The target was a restriction endonuclease from the Terrabacteria group, possibly a single domain of the full protein. The site was a largely helical surface, with a hydrophobic patch bordered by polar side chains and loops, and the design was a 66-residue minibinder.

The target's sequence was: MLNLHPQNAYQFYRAFILQSSQKKAKIYKTYGFTMQGSVSSKDWEVFAAILLNDRANSMGGADLMHYEVKSAVIGGNFEYQYHRHQGLTKLANDQAVDHIFVARNEAYTQIEVWLVPRVKLQTTFDRWLPELQKNYQTADRQRFRRSVTYSFVKTQGILLLNITAGKLAYAPTSIAPMD

The binder started as: GDDDDDDEDEDDRRRRERRALRLLRSLYSADDPEDRLALKLFDAFEEAQARGESYLNIDYEAVFAQ

Predicted complex (target, then binder):
């Protein structure tokens, strides 16, 4: 049984993701700029950590002790990057944990949080391993980037939280775990 | 952005994050009741930064209980 803390995650979301983006947008609108992408990956890591009652992984590897966290726009792609010197270790660490995917709209009024168990990503990571190894044999500075699609996450994942129009729409406090 | 190279020094990244946090905090008002929780979160974040600690290790239950 996976225990979730949606009310605490929602309080962080309202105070630091939604209000933060709205306050910045008012200032940037005055100068003719947009605020697309103003919520950092770290903000989504904190959001996920609060929801899952997890914490930073001080030993390296995944973002949290038990999860990797990725974010993208709804319908978009979730990006993974593997560096030349640490990429094989990072890929191994990504295979050892479940993954949290946060999909949002541009205004941050619609948020979906998905859990994809590591076993569902095994085929993806098995494919990426030889591609990663080959990438750094031929080019010293070519970055290795791969993605997981929103469609895959929606098909293979478990919805943990849904915010619509800035309010909780689906907020279970427990979910039966998958393998 | 232009300054987000993968080889960026960790101390420079932390300084940029600290400055960004202070600028964002300046948009919140203690006179606005709706901003009150956000200001408590900013206090916790600034304390963590001052000690070189991760935001992910903050006791959020304690922060939200106030």
């Amino acid at each position: 049984m996976l225990n979730l803390h949606p009310q605490n995650a929602y309080q962080f979301y309202r105070a630091f993701i939604l209000q933060s983006s709205q306050k910045k947008a008012k200032i940037y609108k005055t100068y003719g700029f947009t605020m697309q992408g103003s919520v950092s990956s770290k903000d989504w890591e904190v959001f996920a950590a609060i929801l899952l009652n997890d914490r930073a992984n001080s030993m390296g590897g995944a973002d949290l002790m038990h999860y990797e966290v990725k974010s993208a726009v709804i319908g978009g792609n979730f990006e993974y990057q593997y560096h030349r010197h640490q990429g094989l270790t990072k890929l191994a660490n990504d295979q050892a944990v479940d993954h949290i995917f946060v999909a949002r709209n541009e205004a941050y009024t619609q948020i979906e949080v998905w859990l994809v168990p590591r076993v569902k990503l095994q085929t993806t990571f098995d494919r990426w391993l030889p591609e990663l190894q080959k990438n750094y044999q031929t080019a010293d500075r070519q970055r290795f980037r791969r993605s997981v699609t929103y469609s895959f996450v929606k098909t293979q994942g478990i919805l943990l939280l849904n915010i619509t129009a800035g309010k909780l729409a689906y907020a279970p406090t427990s979910i039966a775990p998958m393998d | 952005g232009d300054d987000d190279d993968d080889d960026e020094d960790e101390d420079d990244r932390r300084r940029r994050e600290r400055r960004a946090l202070r600028l964002l905090r300046s948009l919140y008002s203690a006179d606005d009741p709706e901003d009150r929780l956000a200001l408590k979160l900013f206090d916790a974040f600034e304390e963590a930064q001052a000690r070189g600690e991760s935001y992910l290790n903050i006791d959020y239950e304690a922060v939200f209980a106030q």

All the structures and binding outcomes here were computational estimates, and none was measured.

On the target, Phe12, Ala15 and Phe16 formed the patch together with Val46 and Ile50. Gln19, Ser20, Lys23 and Lys24 lined one edge, while Lys42, Arg55 and Ala56 lay along another. Each candidate was built from the best design so far, which I will call the template, and compared with it. Every substitution was in the binder.

The first candidate combined D6E, L41I and F45M. In the binder's third helix, Leu41 had rested on target Phe12 and Phe45 on target Phe16, while Asp6, in the first helix, had no steady contact. The modelled interaction got much stronger, and this became the template. Ile41 and Met45 each reached both phenylalanines, and Glu6 just grazed target His83. A branched side chain beside a flexible one may have fitted the aromatic pair more closely, though no single substitution could be credited.

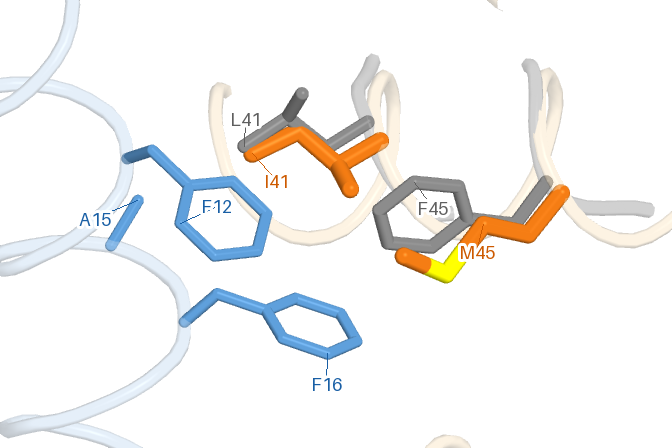
L41I and F45M are shown by target Phe12, Ala15 and Phe16, with old side chains gray, new ones orange and target residues blue. Throughout, dashed lines are the polar contacts of just the one model drawn; only those that persist from model to model count as bonds in the text.

Next came F42Y alone, at a third-helix position that lay against target Phe16. This candidate came out far behind in the prediction and was set aside. Tyr42 still met Phe16, but binder Leu24 and Tyr28 both lost touch with target Ser20. A hydroxyl is costly to bury without a partner, and this one may have nudged its neighbours away from the target.

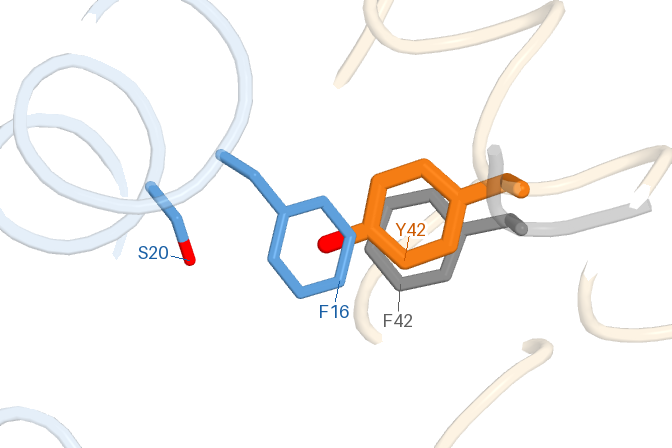
F42Y is shown with target Phe16 and Ser20.

Y60F removed a hydroxyl in the fourth helix, where the tyrosine sat against target Phe12, Val46 and Ile50. The modelled interaction got weaker, so Tyr60 stayed. Phenylalanine touched the same residues, and binder Glu6 settled against target His83, so the contacts did not explain the loss. Perhaps this position suited a slightly larger ring system or one bearing a polar group.

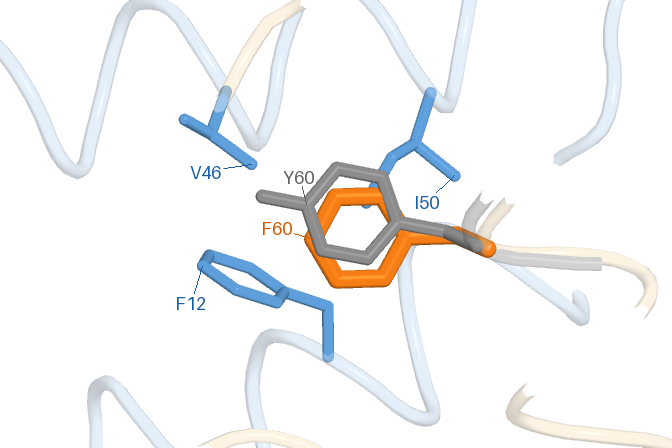
Y60F is shown with target Phe12, Val46 and Ile50.

Y28F made the same chemical change in the loop after the second helix. There, Tyr28 had leaned on target Gln19, Ser20 and Lys23 and hydrogen-bonded to the Ser20 backbone. The substitution was predicted to be advantageous, and Phe28 entered the template.

The ring kept its packing partners without that hydrogen bond. Elsewhere, binder Asp3 gained a backbone hydrogen bond to target His83 and Glu6 met target Gln86, while binder Asp35 lost a hydrogen bond to Gln19 and Ala38 eased off Ala15. I inferred that the ring mattered more than the hydroxyl, whose bond may not have repaid the cost of shedding water.

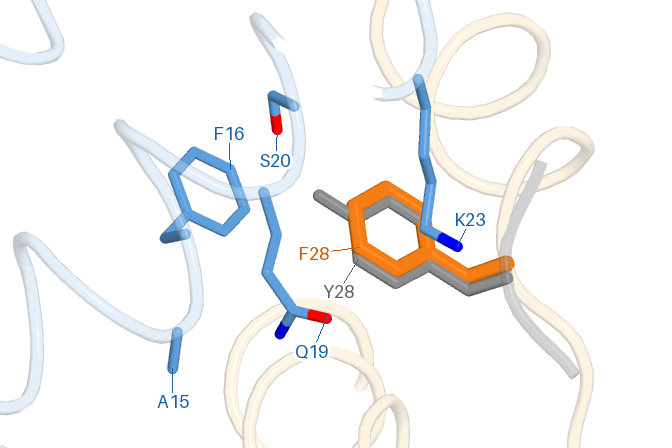
Y28F is shown with target Ala15, Phe16, Gln19, Ser20 and Lys23.

The next candidate carried E6D, F28Y and Y60K. In the template, Glu6 touched target Gln86, Phe28 lay along Gln19, Ser20 and Lys23, and Tyr60 covered Phe12, Val46 and Ile50. The prediction put it far behind, and the template stood.

Asp6 only brushed Gln86, and Tyr28 bonded to the backbone of target Ala15 but left Ser20. Lys60 kept Ile50 and found the backbone of target Asp54, giving up Phe12 and Val46, while binder Met45 slipped from Phe12 toward Val46. Uncovering the hydrophobic patch was a plausible cost, although restoring Tyr28 probably contributed too.

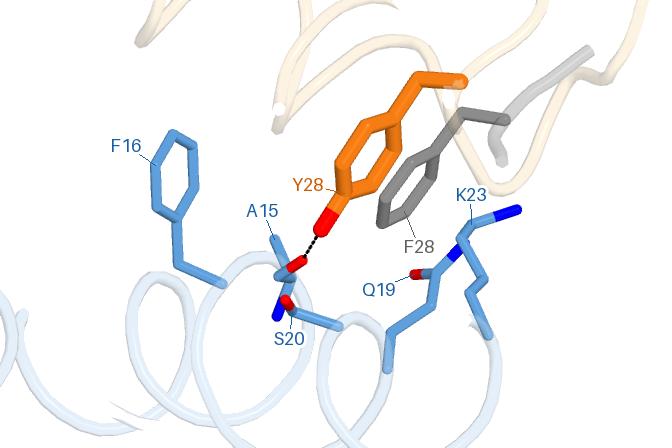
F28Y is shown with target Ala15, Phe16, Gln19, Ser20 and Lys23.

F42L, M45I and F64Y were then tried together. Phe42 had contacted target Phe16, Met45 had bridged Phe12 and Phe16, and Phe64, in the fourth helix, had met Asn8, Gln11 and Phe12. The combination was predicted to be severely damaging and was dropped. No reliable binding arrangement emerged, so there were no new contacts to read. Losing a ring and a flexible chain over Phe16 could have spoiled the fit, as could the added hydroxyl near Phe12.

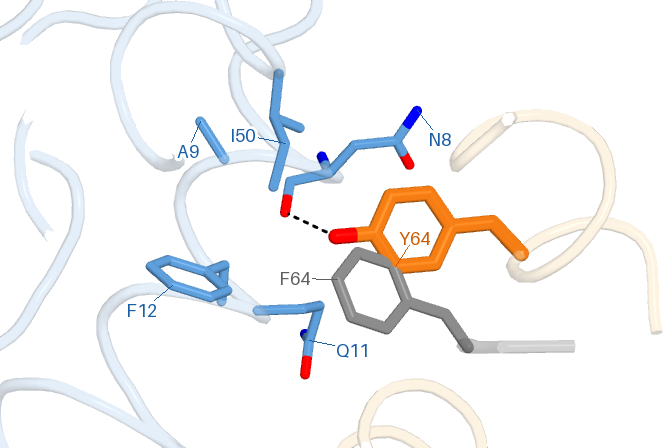
F64Y is shown with target Asn8, Ala9, Gln11, Phe12 and Ile50.

Another candidate brought in A38L, I41A and L56M. Ala38 had only skimmed target Ala15 and Gln19, whereas Ile41 sat on Phe12 and Phe16. Leu56, in the loop before the fourth helix, nestled among target Glu45, Val46, Ala56 and Leu64. The modelled interaction got much weaker, and none of these was kept. The binder could not be placed with confidence. Alanine at 41 probably left a hollow over the phenylalanines, and leucine at 38 may have crowded the target's helix.

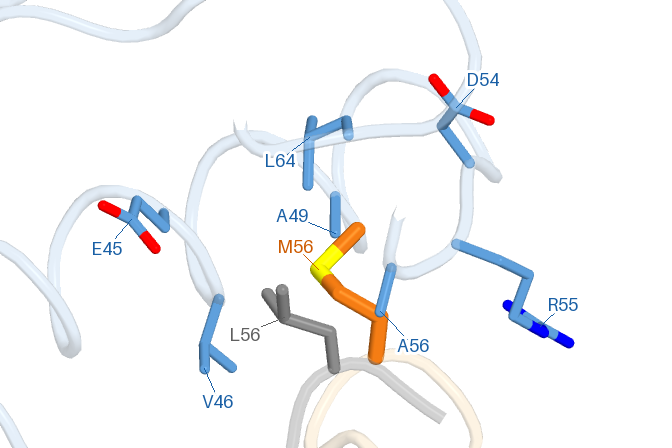
L56M, laid onto the template's pose, is shown with target Glu45, Val46, Ala49, Asp54, Arg55, Ala56 and Leu64.

D35L, L37Y and F42V all fell in the third helix. Asp35 had formed a salt bridge with target Lys23, Leu37 had rested on Ala15, and Phe42 on Phe16. This set fell far behind in the prediction, leaving the template unchanged. With the pose uncertain, I could only reason from chemistry: leucine could not pair with a lysine's charge, tyrosine added bulk, and valine offered much less surface than phenylalanine.

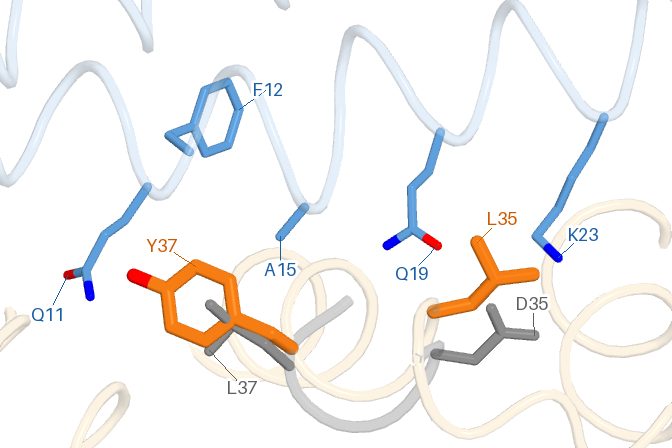
D35L and L37Y, laid onto the template's pose, are shown with target Gln11, Phe12, Ala15, Gln19 and Lys23.

Then came L24S, E61M and F64L. Leu24, in the second helix, had lain against target Ser20 and Lys24. In the fourth helix, Glu61 had grazed Asn8, and Phe64 had touched Asn8, Gln11 and Phe12. The modelled interaction got weaker, and the template was retained.

Ser24 made only a glancing contact with target Lys24, and Met61 reached target His5. Leu64 kept Asn8 and Gln11 but lost Phe12, as did binder Tyr60. The smaller side chains likely gave up more packing than the methionine added.

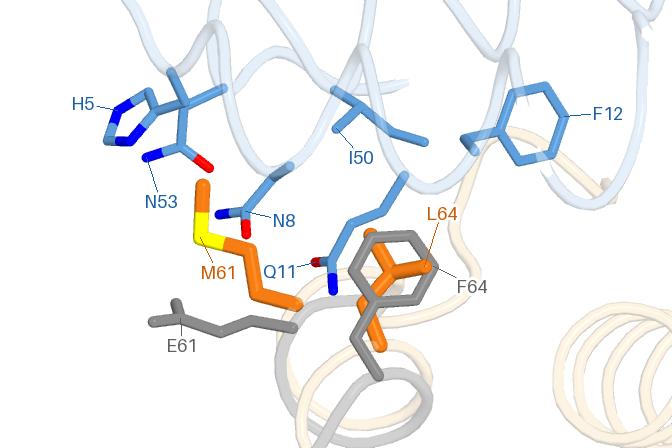
F64L and E61M are shown with target His5, Asn8, Gln11, Phe12, Ile50 and Asn53.

D5N, L24F and A38L followed. Asp5 had been at the fringe of target His83, Leu24 against Ser20 and Lys24, and Ala38 in light contact with Ala15 and Gln19. Together they were predicted to be highly damaging and were discarded. No trustworthy pose was found. Both candidates carrying A38L had now fared badly, which hinted at little room there, but the substitution was never tested alone.

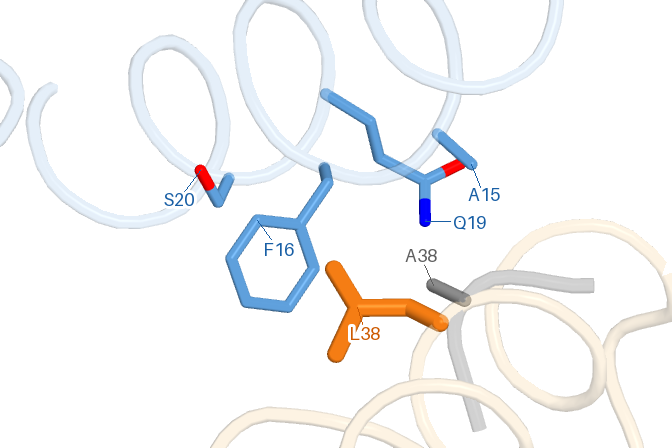
A38L is shown with target Ala15, Phe16, Gln19 and Ser20.

The following candidate paired D3S and E6Q with F64Y. Asp3 had made a backbone hydrogen bond with target His83, Glu6 had touched Gln86, and Phe64 had covered Asn8, Gln11 and Phe12. It came out far behind the template in the prediction and went no further. Its placement on the target was unresolved. The recurrence of F64Y made a hydroxyl beside Phe12 suspect, though removing negative charge from the first helix could also have mattered.

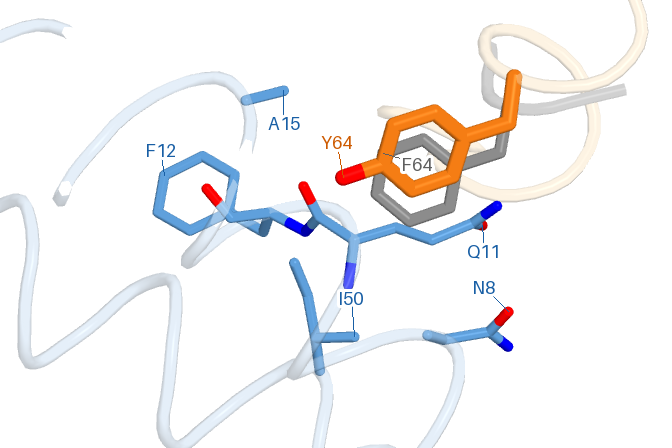
F64Y, laid onto the template's pose, is shown with target Asn8, Gln11, Phe12, Ala15 and Ile50.

F42R, E46D and Y60W came next. Phe42 had sat on target Phe16 and Tyr60 on Phe12, Val46 and Ile50, while Glu46, in the third helix, had no lasting contact. Here the modelled interaction got far weaker, and the template stayed. There was no dependable pose to inspect. A charged arginine against the hydrophobic patch seemed the likeliest problem, but the substitutions could not be separated.

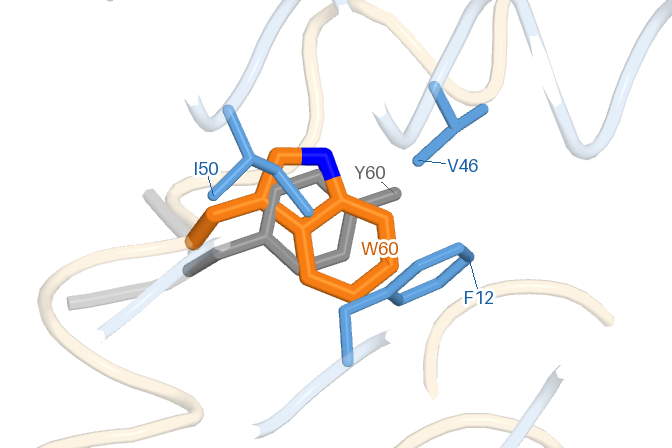
Y60W is shown with target Phe12, Val46 and Ile50.

Another set comprised L24P, F28Y and I41V. Leu24 had met target Ser20 and Lys24, Phe28 had met Gln19, Ser20 and Lys23, and Ile41 had spanned Phe12 and Phe16. The predicted damage was large, so nothing was carried forward. The model settled on no convincing complex. Proline, lacking a backbone NH, may have distorted the second helix, while valine shortened a central side chain and Tyr28 undid an earlier gain.

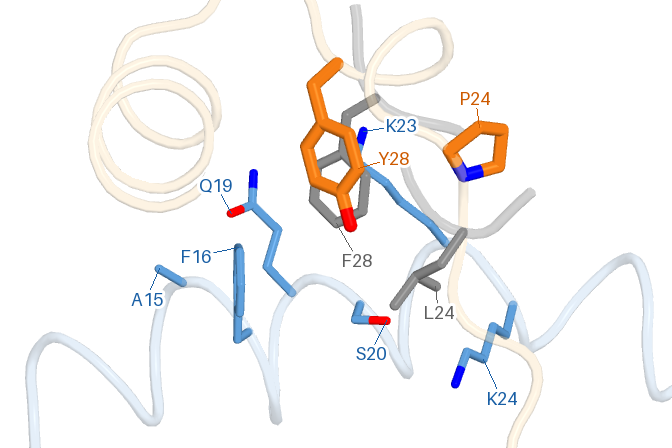
F28Y and L24P are shown with target Ala15, Phe16, Gln19, Ser20, Lys23 and Lys24.

D4H, A38M and F42M were also combined. Asp4 had brushed target His83 and Arg143, Ala38 had skimmed Ala15 and Gln19, and Phe42 had pressed on Phe16. The prediction placed this candidate far behind, and it was not adopted. Again the pose was too uncertain to read. The result was consistent with a need for a small residue at 38 and a plain aromatic ring at 42, without establishing either.

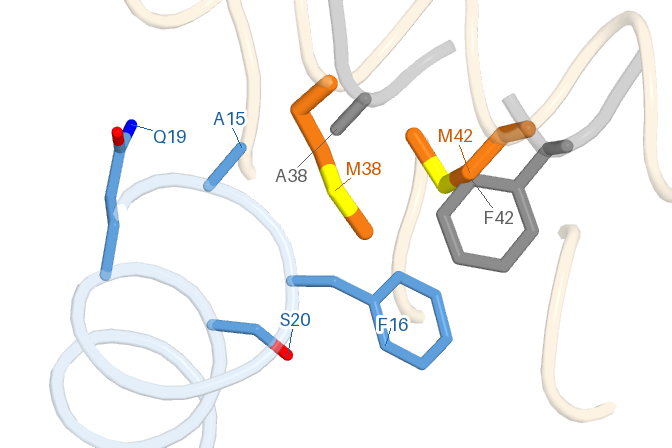
A38M and F42M are shown with target Ala15, Phe16, Gln19 and Ser20.

Y55Q and I58A, in the loop before the fourth helix, were then joined with Y60W. Tyr55 had lightly touched target Lys42 and Val46, Ile58 had made no steady contact, and Tyr60 had lain on Phe12, Val46 and Ile50. The modelled interaction got stronger, and this became the template.

Gln55 settled against target Lys42, Ala58 still had no steady partner, and Trp60 kept the tyrosine's contacts. Binder Met45 gained target Val46 and Leu56 gained target Lys42, although Asp3 lost its bond to His83 and binder Arg51 approached the similarly charged target Arg55. The broader indole may have covered the patch better, perhaps accommodated by the smaller loop residues. Its earlier appearance beside F42R had evidently been no fair verdict on tryptophan.

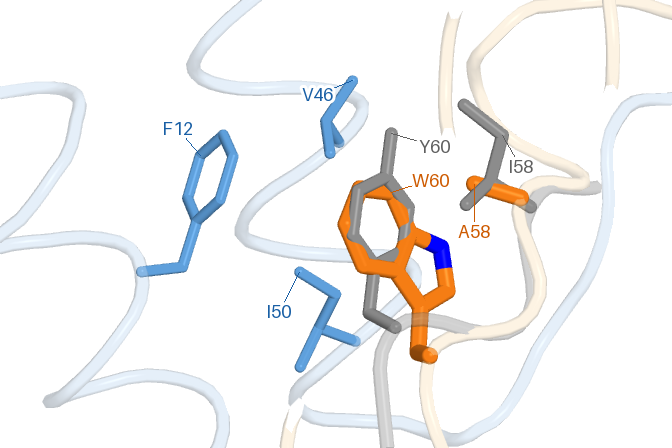
Y60W and I58A are shown with target Phe12, Val46 and Ile50.

That candidate was the best overall, far ahead of the start in the prediction and with a confidently modelled interface. It carried D6E, Y28F, L41I, F45M, Y55Q, I58A and Y60W.

Its sequence was: GDDDDEDEDEDDRRRRERRALRLLRSLFSADDPEDRLALKIFDAMEEAQARGESQLNADWEAVFAQ

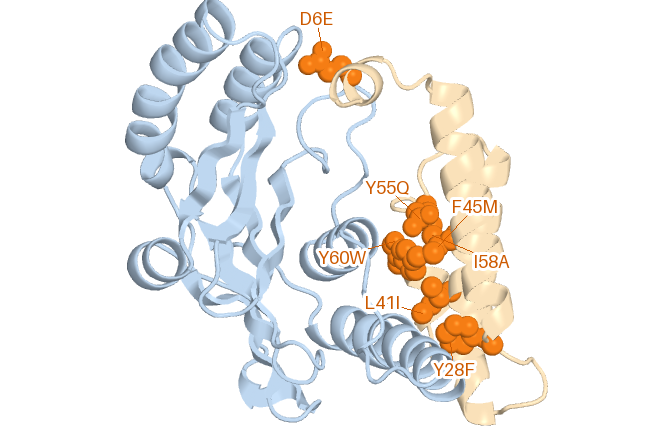
The whole final complex is shown with the target pale blue, the binder pale orange and the side chains that differ from the start as orange spheres.

So what did this target want from a binder? The predictions favored close hydrophobic cover of target Phe12, Phe16, Val46 and Ile50. The binder supplied it with branched Ile41, flexible Met45, and aromatic Phe42, Trp60 and Phe64. At one edge, the favored design laid Leu24 and Phe28 along the target helix bearing Ser20 and paired Asp35 with target Lys23. At the other, it tucked Leu56 beside target Val46 and Leu64, with binder Glu17 and Glu53 forming salt bridges to target Lys42 and Arg55.

The clearest things to avoid, each isolated by a single substitution, were tyrosine in place of phenylalanine at binder positions 28 and 42, and phenylalanine in place of tyrosine at 60. More tentatively, the predictions disfavored bulk at 38, smaller side chains at 24, 41 and 64, a hydroxyl at 64, and charge over the hydrophobic patch.